# Side-chain replacements in a minibinder for a fungal phosphotyrosine protein phosphatase domain

The target is a phosphotyrosine protein phosphatase I domain-containing protein from Pezizomycotina, shown here as what may be a single domain: MSGSSTVSVLFVCLGNICRSPMAEGVFRSLAGSNDRIGIIDSAGTGAYHTLEPPDPRTMATLLKKGIKDYDHGARQVEEEDFDEFDYIFAMDRSNLRDLERMKRKAERNGNVKAQVMLFGKFSGRSKDEEVQDPYYGRDNGFDTVYEQVNRFATNFLNEVVEKREKQ

The starting design is a helical minibinder of 87 residues: MEDVIRLMEELVEKAKKGPEAFPEEEAKRMVKRIIRLAEKKFEESDDKHERQVYYKLKRQLKAYLKKAGGKPNVSFYERLLRYLERQ

The predicted pose of the binder on its target:
Amino acid sequence: MSGSSTVSVLFVCLGNICRSPMAEGVFRSLAGSNDRIGIIDSAGTGAYHTLEPPDPRTMATLLKKGIKDYDHGARQVEEEDFDEFDYIFAMDRSNLRDLERMKRKAERNGNVKAQVMLFGKFSGRSKDEEVQDPYYGRDNGFDTVYEQVNRFATNFLNEVVEKREKQ
Amino acid sequence: MEDVIRLMEELVEKAKKGPEAFPEEEAKRMVKRIIRLAEKKFEESDDKHERQVYYKLKRQLKAYLKKAGGKPNVSFYERLLRYLERQ
């Protein structure tokens, strides 16, 4: 284990314009200057929007919540992500299945340190949650994404960062 | 950071001269050079913010090479330069 080093986190959805940039922006804001958090990024399982900025509705939601100066260009998950990140969080179960397949391929080609799981594992509730794709839905879907990823990020920081400090 | 910004500025300036003055193979070499510098700076830096910036730059340029093959794109290079300048 990297001992007193940092924890790096990658957020993943399908297109990397709606859900995972929201999660990245929220997580970066909550982590702030926390020395235990390393690299924060987001990516997509697909390449549909490569290099595109986040969806304007994601950016509007982040701004409404006081998260300024977030900037990102969409990118696809690559094999080196599984060696570079400690946690890779899927937004929904389709994302998770794709990531698990990509992780198995990465394991055949080299070292893998990433733990792949649903971000909603940190729901703080009795069941794991999926973050549904809001792309084709009404605008309140983006508020739901924000509420979910803010809660999951808060719980992750408390449960993982606090536990690593005690260990 | 200044040396990464300087190379990005050079990339933008060359790309603005058009494809006859800045062929794809030269652009690809410059982009790869910037990636290597970003990787080196990332490994050398103890500053969390600088590491985040170098990491994001590296990933954006790699995604660009994969998608575009290194064909010059002024607007993309300018977006990355503005990102670096705001840091």

The site on the target includes an acidic cluster (Glu78, Glu80, Asp81 and Glu84), the neighbouring Ile39, Asp41 and Phe85, and loops around Asp35, Leu51 and Asp71. The binder meets it mainly with helix 3, flanked by helices 2 and 4. Every structure is computed and every binding outcome is inferred from those structures, with nothing measured.

Each mutant is built on and compared with the baseline, the best design up to that point. Replaced positions always belong to the binder.

## Lys56 to Asn, Lys62 to Asn and Lys66 to His

Predicted binding is reduced by these helix 3 replacements. Lys56 forms salt bridges with target Glu24 and Asp41, Lys62 with Glu80, and Lys66 with Glu78. Asn56 only grazes the target, and the other new side chains make no lasting contact. Removing so much positive charge opposite an acidic surface probably contributes.

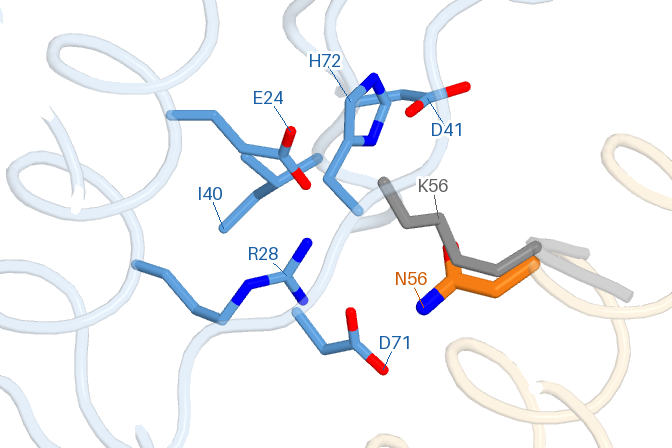
Lys56 to Asn near target Glu24, Arg28 and Asp41, with the old side chain gray, the new one orange and target residues blue. Dashes in these pictures mark polar contacts in a single prediction; some don't hold up in repeat predictions, and the text doesn't count them.

## Tyr55 to Val, Lys62 to Asn and Arg79 to Lys

This mutant comes out far behind in the prediction, with no reliable bound structure. In the baseline, Tyr55 of helix 3 lies against target Ile39, Asp41, Glu84 and Phe85 and hydrogen-bonds to Glu84. Valine has neither that reach nor a hydroxyl. However, Lys62's salt bridge and the hydrogen bond from Arg79 to the target's Leu51 backbone are also at stake.

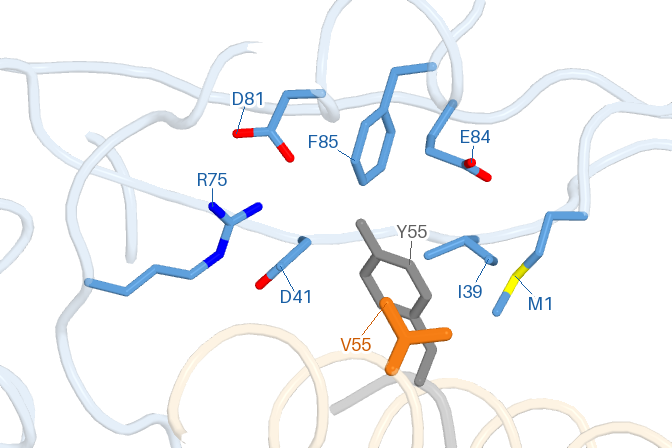
Tyr55 to Val beside target Ile39, Asp41, Glu84 and Phe85.

## Phe42 to His, Tyr55 to Lys and Arg79 to Lys

Computed binding goes down sharply, and the binder again cannot be placed with confidence. Phe42, in helix 2, shares target Ile39 with Tyr55. More polar side chains at both positions plausibly suit this hydrophobic spot poorly, although Lys79 may contribute too.

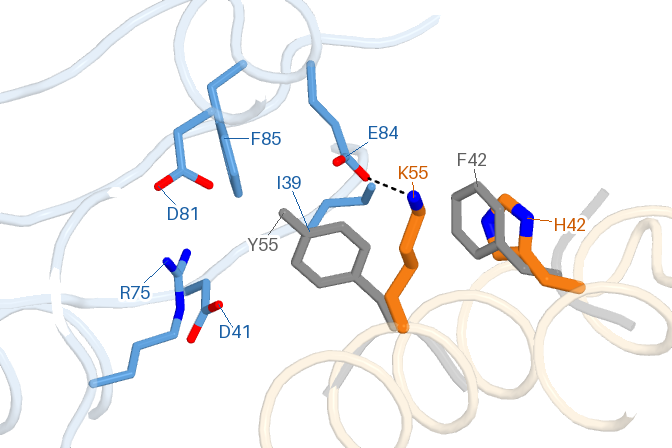
Tyr55 to Lys and Phe42 to His near target Ile39 and Phe85.

## Lys56 to Glu, Lys66 to Asp and Phe76 to Leu

These replacements are expected to reduce affinity. Glu56 retains a hydrogen bond to target His72 but puts negative charge beside Glu24 and Asp41, which is probably repulsive. Asp66 loses target Glu78, and Leu76 in helix 4 no longer rests on target Leu51.

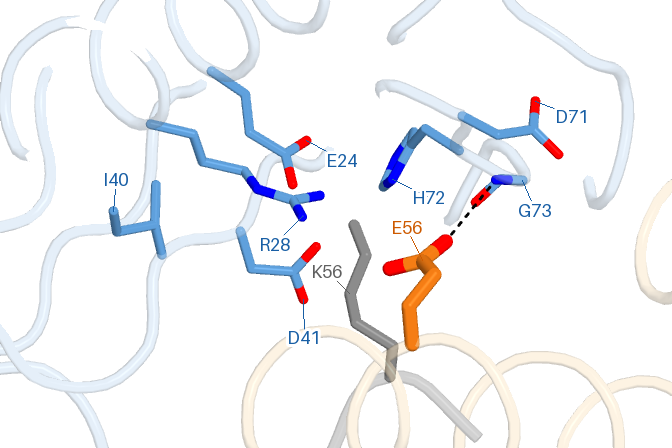
Lys56 to Glu among target Glu24, Asp41 and His72.

## Lys56 to Ala and Ala63 to Val

Predicted binding is essentially unchanged. Ala56 gives up the lysine's salt bridges, but also removes a positive charge near target Arg28. Val63 packs against target Leu51 and Arg75, which alanine only brushes, and Arg79 gains a salt bridge with target Asp71. Either these gains compensate or Lys56 matters less than its contacts suggest. The starting design remains the baseline.

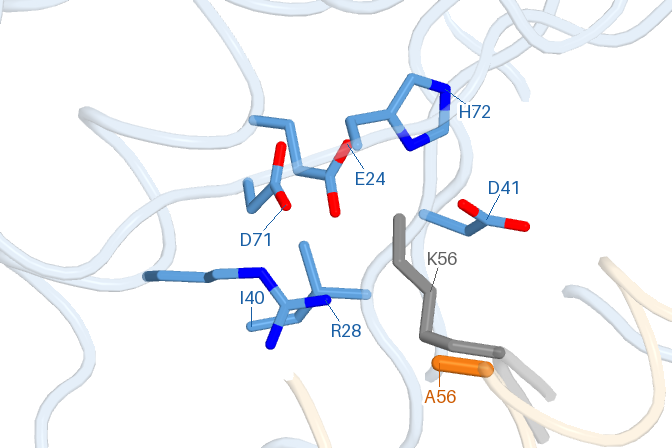
Lys56 to Ala opposite target Glu24, Arg28 and Asp41.

## Gln52 to Asn and Arg79 to Trp

The pair comes out ahead in the prediction. In helix 3, Gln52 hydrogen-bonds to the target's Ile40 backbone. The shorter Asn52 keeps that bond, adds others to Arg28 and the Gly38 backbone, and packs against Ile39. In helix 4, Trp79 trades arginine's bond to the target's Leu51 backbone for packing on Asp71 and His72 and a hydrogen bond to Asp71. Either closer fit could explain the gain, and both replacements enter the baseline.

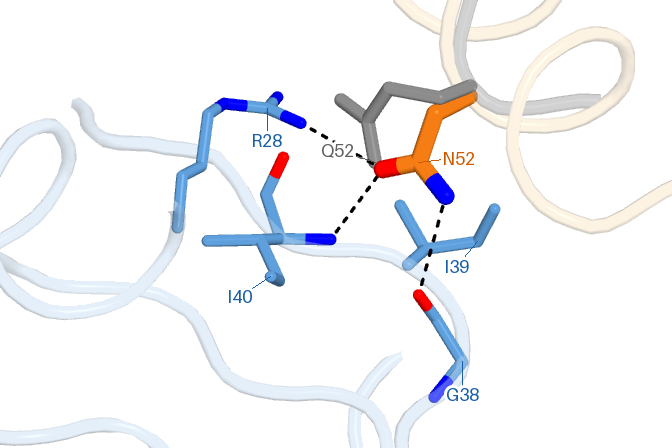
Gln52 to Asn beside target Arg28, Gly38, Ile39 and Ile40.

## Asn52 to Tyr and Tyr55 to Arg

Predicted binding is greatly reduced. The binder shifts, and Tyr52 takes over the patch of target Ile39, Asp41, Glu84 and Phe85, while Arg55 lies against Glu80 and pairs with Glu84. Asn52's hydrogen bonds disappear, and Phe42 leaves target Ile39. Filling the patch from another position apparently cannot make up for the disturbed arrangement.

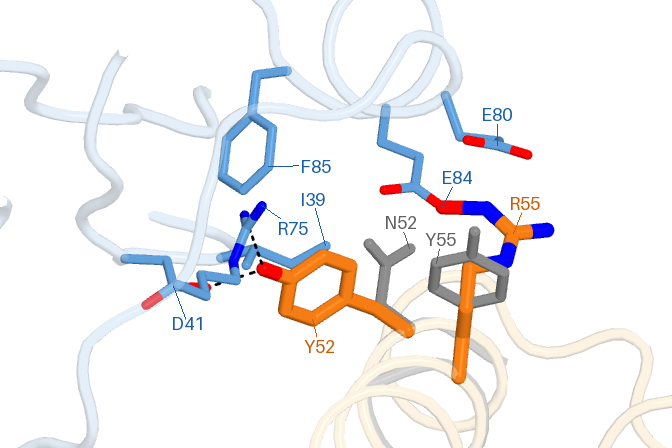
Asn52 to Tyr and Tyr55 to Arg near target Ile39, Glu84 and Phe85, with the old binder laid onto the new pose.

## Asn52 to Ala, Arg59 to Leu and Phe76 to Ile

Computed binding stays about level, and the baseline is kept. Ala52 retains only the packing on target Ile39, and Ile76 still meets target Leu51. Leu59, in helix 3, loses arginine's salt bridges with target Glu80, Asp81 and Glu84, but packs against Arg75, Glu78 and Glu80 without placing a like charge beside Arg75. That relief may offset the lost polar contacts.

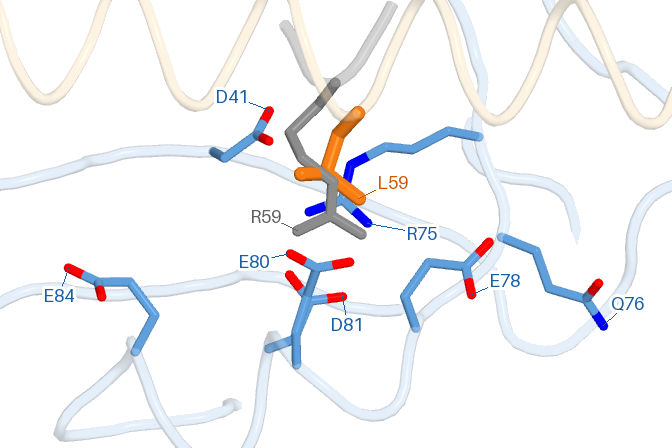
Arg59 to Leu near target Arg75, Glu80, Asp81 and Glu84.

## Phe42 to Ser, Tyr55 to Lys and Trp79 to Tyr

This combination is expected to reduce affinity severely, and it yields no dependable complex. Both aromatic rings that cover target Ile39 are gone, a likely cause, though the replacement of the tryptophan on target Asp71 and His72 cannot be assessed separately.

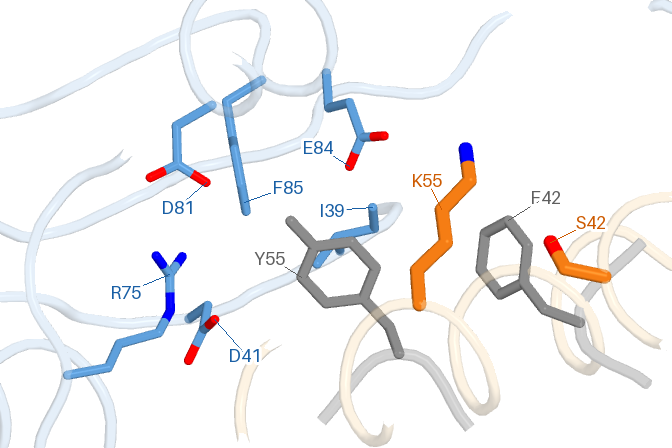
Tyr55 to Lys and Phe42 to Ser beside target Ile39 and Phe85.

## Asn52 to Leu and Arg86 to Asn

Computed binding goes down. Leu52 packs against target Ile39 but cannot make asparagine's hydrogen bonds, and Asn86 in helix 4 loses the salt bridge with target Asp71. Since the Ala52 mutant holds level without those hydrogen bonds, leucine's bulk or the missing salt bridge may matter more.

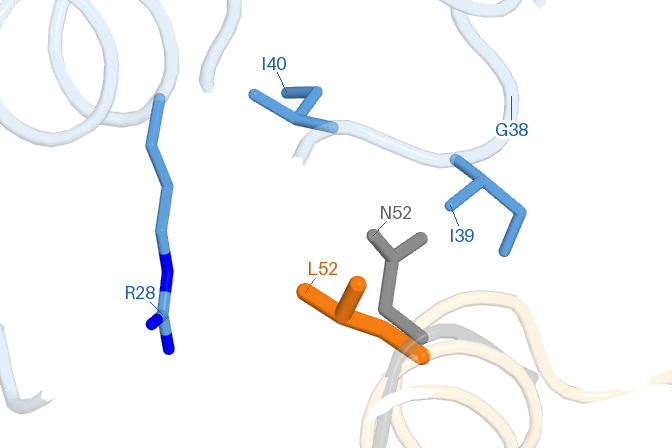
Asn52 to Leu beside target Arg28, Gly38 and Ile39.

## Lys48 to Tyr, Arg51 to Glu and Lys58 to Val

The mutant falls far behind in the prediction. Tyr48 exchanges hydrogen bonds to the target backbone at Gly32 and Asn34 for packing on Thr6 and Asp35. Glu51, like the arginine, makes only glancing contact, and Val58 loses the salt bridge with target Glu84. These changes hardly explain so large a drop, though helix 3's reduced positive charge may contribute.

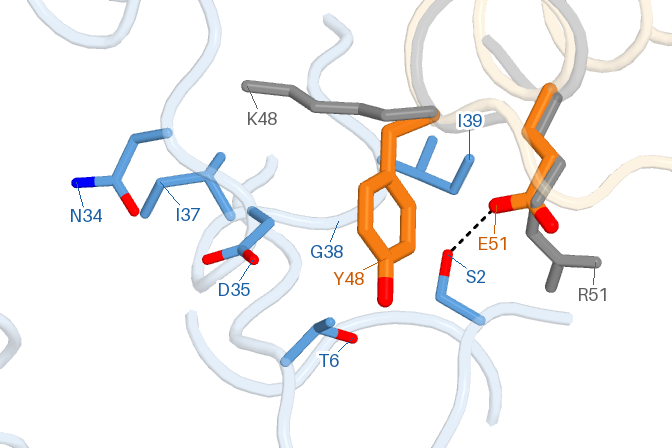
Lys48 to Tyr and Arg51 to Glu near target Thr6, Asp35 and Ile39.

## Asp46 to Lys, Ala68 to Glu and Pro72 to Leu

Together these replacements are expected to enhance affinity, and all are carried into the baseline. Loop positions 46 and 72 have no stable target contact before or after, and Glu68 in helix 3 only skims target Leu51. Elsewhere, Lys48 now engages target Asp35 and Lys67 packs on target Leu51. The benefit may be indirect, and the contacts do not identify its source.

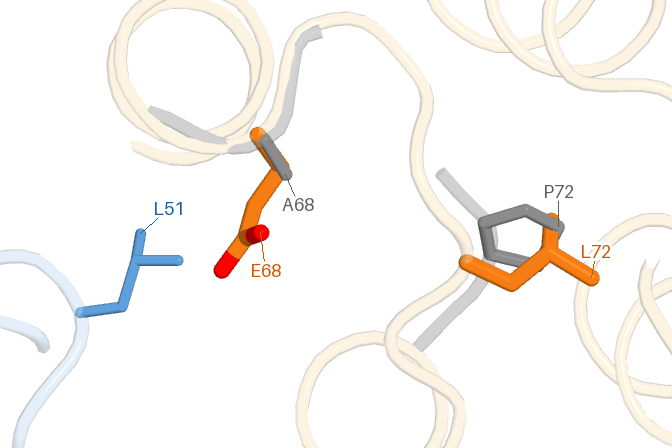
Ala68 to Glu and Pro72 to Leu, shown with target Leu51.

## Lys48 to Arg, Arg51 to Asn and Gln60 to Asn

Predicted binding is reduced. Arg48 moves from target Asp35 to Gly32, Ile37 and Gly38, bringing its charge near Arg28. Asn60 seems too short to keep glutamine's hydrogen bond to the target's Gly73 backbone. Asn51 remains peripheral, while Lys67 loses its packing on target Leu51.

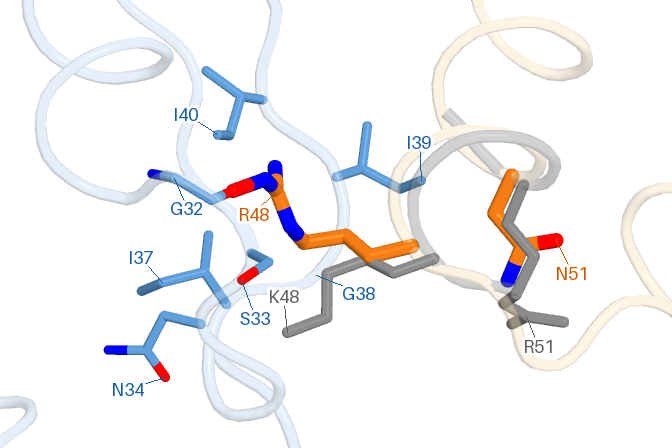
Lys48 to Arg and Arg51 to Asn near target Gly32, Ile37 and Gly38.

## Lys48 to Tyr, Tyr64 to Phe and Phe76 to Trp

Predicted binding is about the same, so the baseline stands. Tyr48 preserves the packing and backbone hydrogen bond at target Asp35, and the new rings at 64 and 76 still cover target Leu51. Tolerance of Tyr48 here suggests that its earlier partners, Glu51 and Val58, account for that mutant's drop, although the baselines differ.

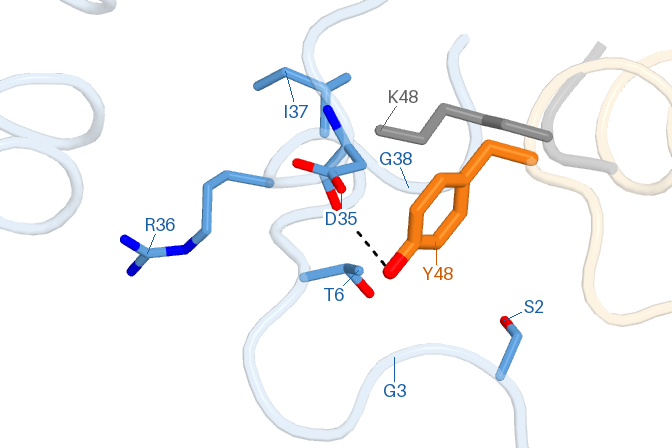
Lys48 to Tyr beside target Thr6 and Asp35.

## Lys48 to Arg, Gln60 to Lys and Lys62 to Asp

Computed binding goes down steeply. Arg48 again leaves target Asp35, and Lys60 packs on target His72 instead of bonding to Gly73. Asp62 loses the salt bridge with target Glu80 and reverses the charge near the acidic cluster, a plausible added penalty. Asn52 also loses its bonds to target Arg28 and Gly38.

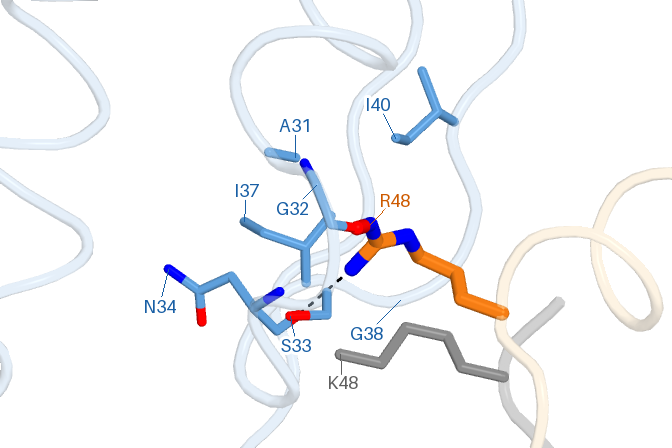
Lys48 to Arg near target Gly32, Asn34, Ile37 and Gly38.

## Tyr55 to Met and Lys58 to Gln

The pair comes out behind in the prediction. Met55 keeps only target Ile39 from tyrosine's broad footprint, and both Gln58 and Arg59 lack the baseline's salt bridges to target Glu84. Lys58's bridge also vanishes in the Ala56 and Leu59 mutants without a net cost, which points toward the missing ring.

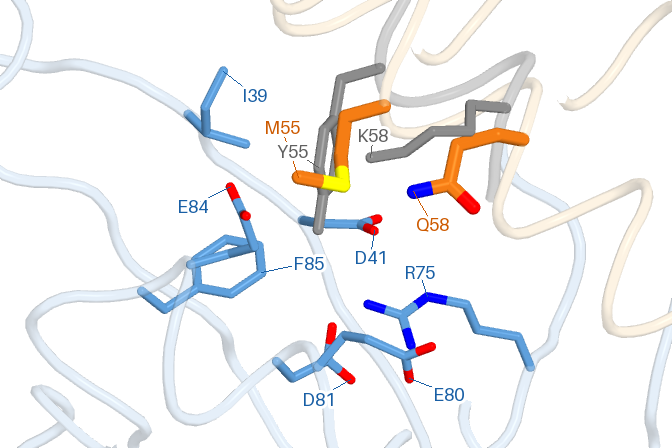
Tyr55 to Met and Lys58 to Gln near target Ile39, Glu84 and Phe85.

## Lys66 to Tyr and Tyr83 to Asn

These replacements are expected to reduce affinity. Tyr66 loses lysine's hydrogen bond to target Gln76 and salt bridge with Glu78. In helix 4, Asn83 scarcely reaches target Asp71, on which the tyrosine rests, and Arg86 loses its salt bridge there. Either group of losses could be responsible.

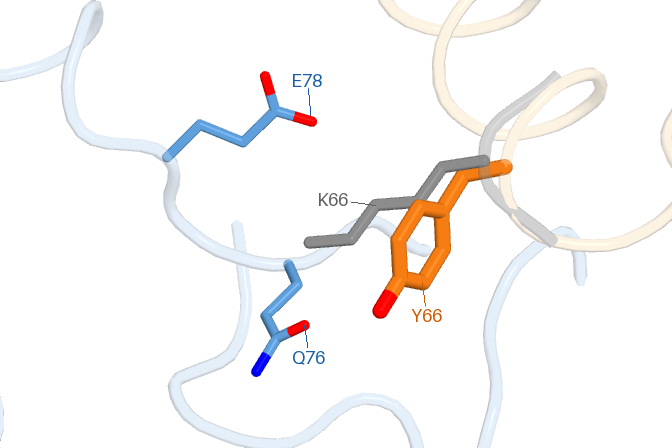
Lys66 to Tyr beside target Gln76 and Glu78.

## The final design and what the target favors

The best design carries Asp46 to Lys, Gln52 to Asn, Ala68 to Glu, Pro72 to Leu and Arg79 to Trp. It comes out ahead of the start in the prediction, with a confidently modelled interface: MEDVIRLMEELVEKAKKGPEAFPEEEAKRMVKRIIRLAEKKFEESKDKHERNVYYKLKRQLKAYLKKEGGKLNVSFYEWLLRYLERQ

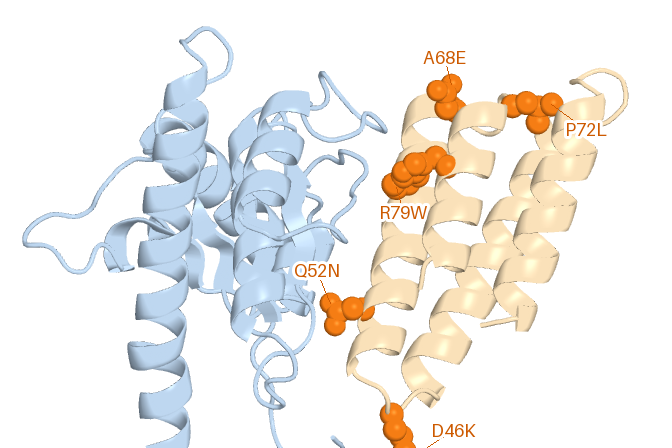
The final complex, with the target pale blue, the binder pale orange and side chains that differ from the start as orange spheres.

The predictions favor a binder centred on Tyr55, whose ring covers target Ile39 and Phe85 and whose hydroxyl reaches Glu84, with Phe42 alongside. Every mutant lacking Tyr55 falls behind, though each carries other replacements too. A small side chain suits position 52, with asparagine supplying hydrogen bonds. Trp79, Tyr83 and Arg86 suit the target's Asp71 loop, Gln60 reaches its Gly73, and sizeable hydrophobic side chains at 64 and 76 cover its Leu51. At 48, lysine or tyrosine can hold target Asp35.

Lysines at 62 and 66 are favored opposite the acidic cluster, whereas Lys56 and Arg59 can give way to nonpolar residues in some combinations. The predictions disfavor mutants with acidic residues at 51, 56, 62 or 66, bulky residues at 52 or arginine at 48, and above all those that remove the aromatic ring at 55.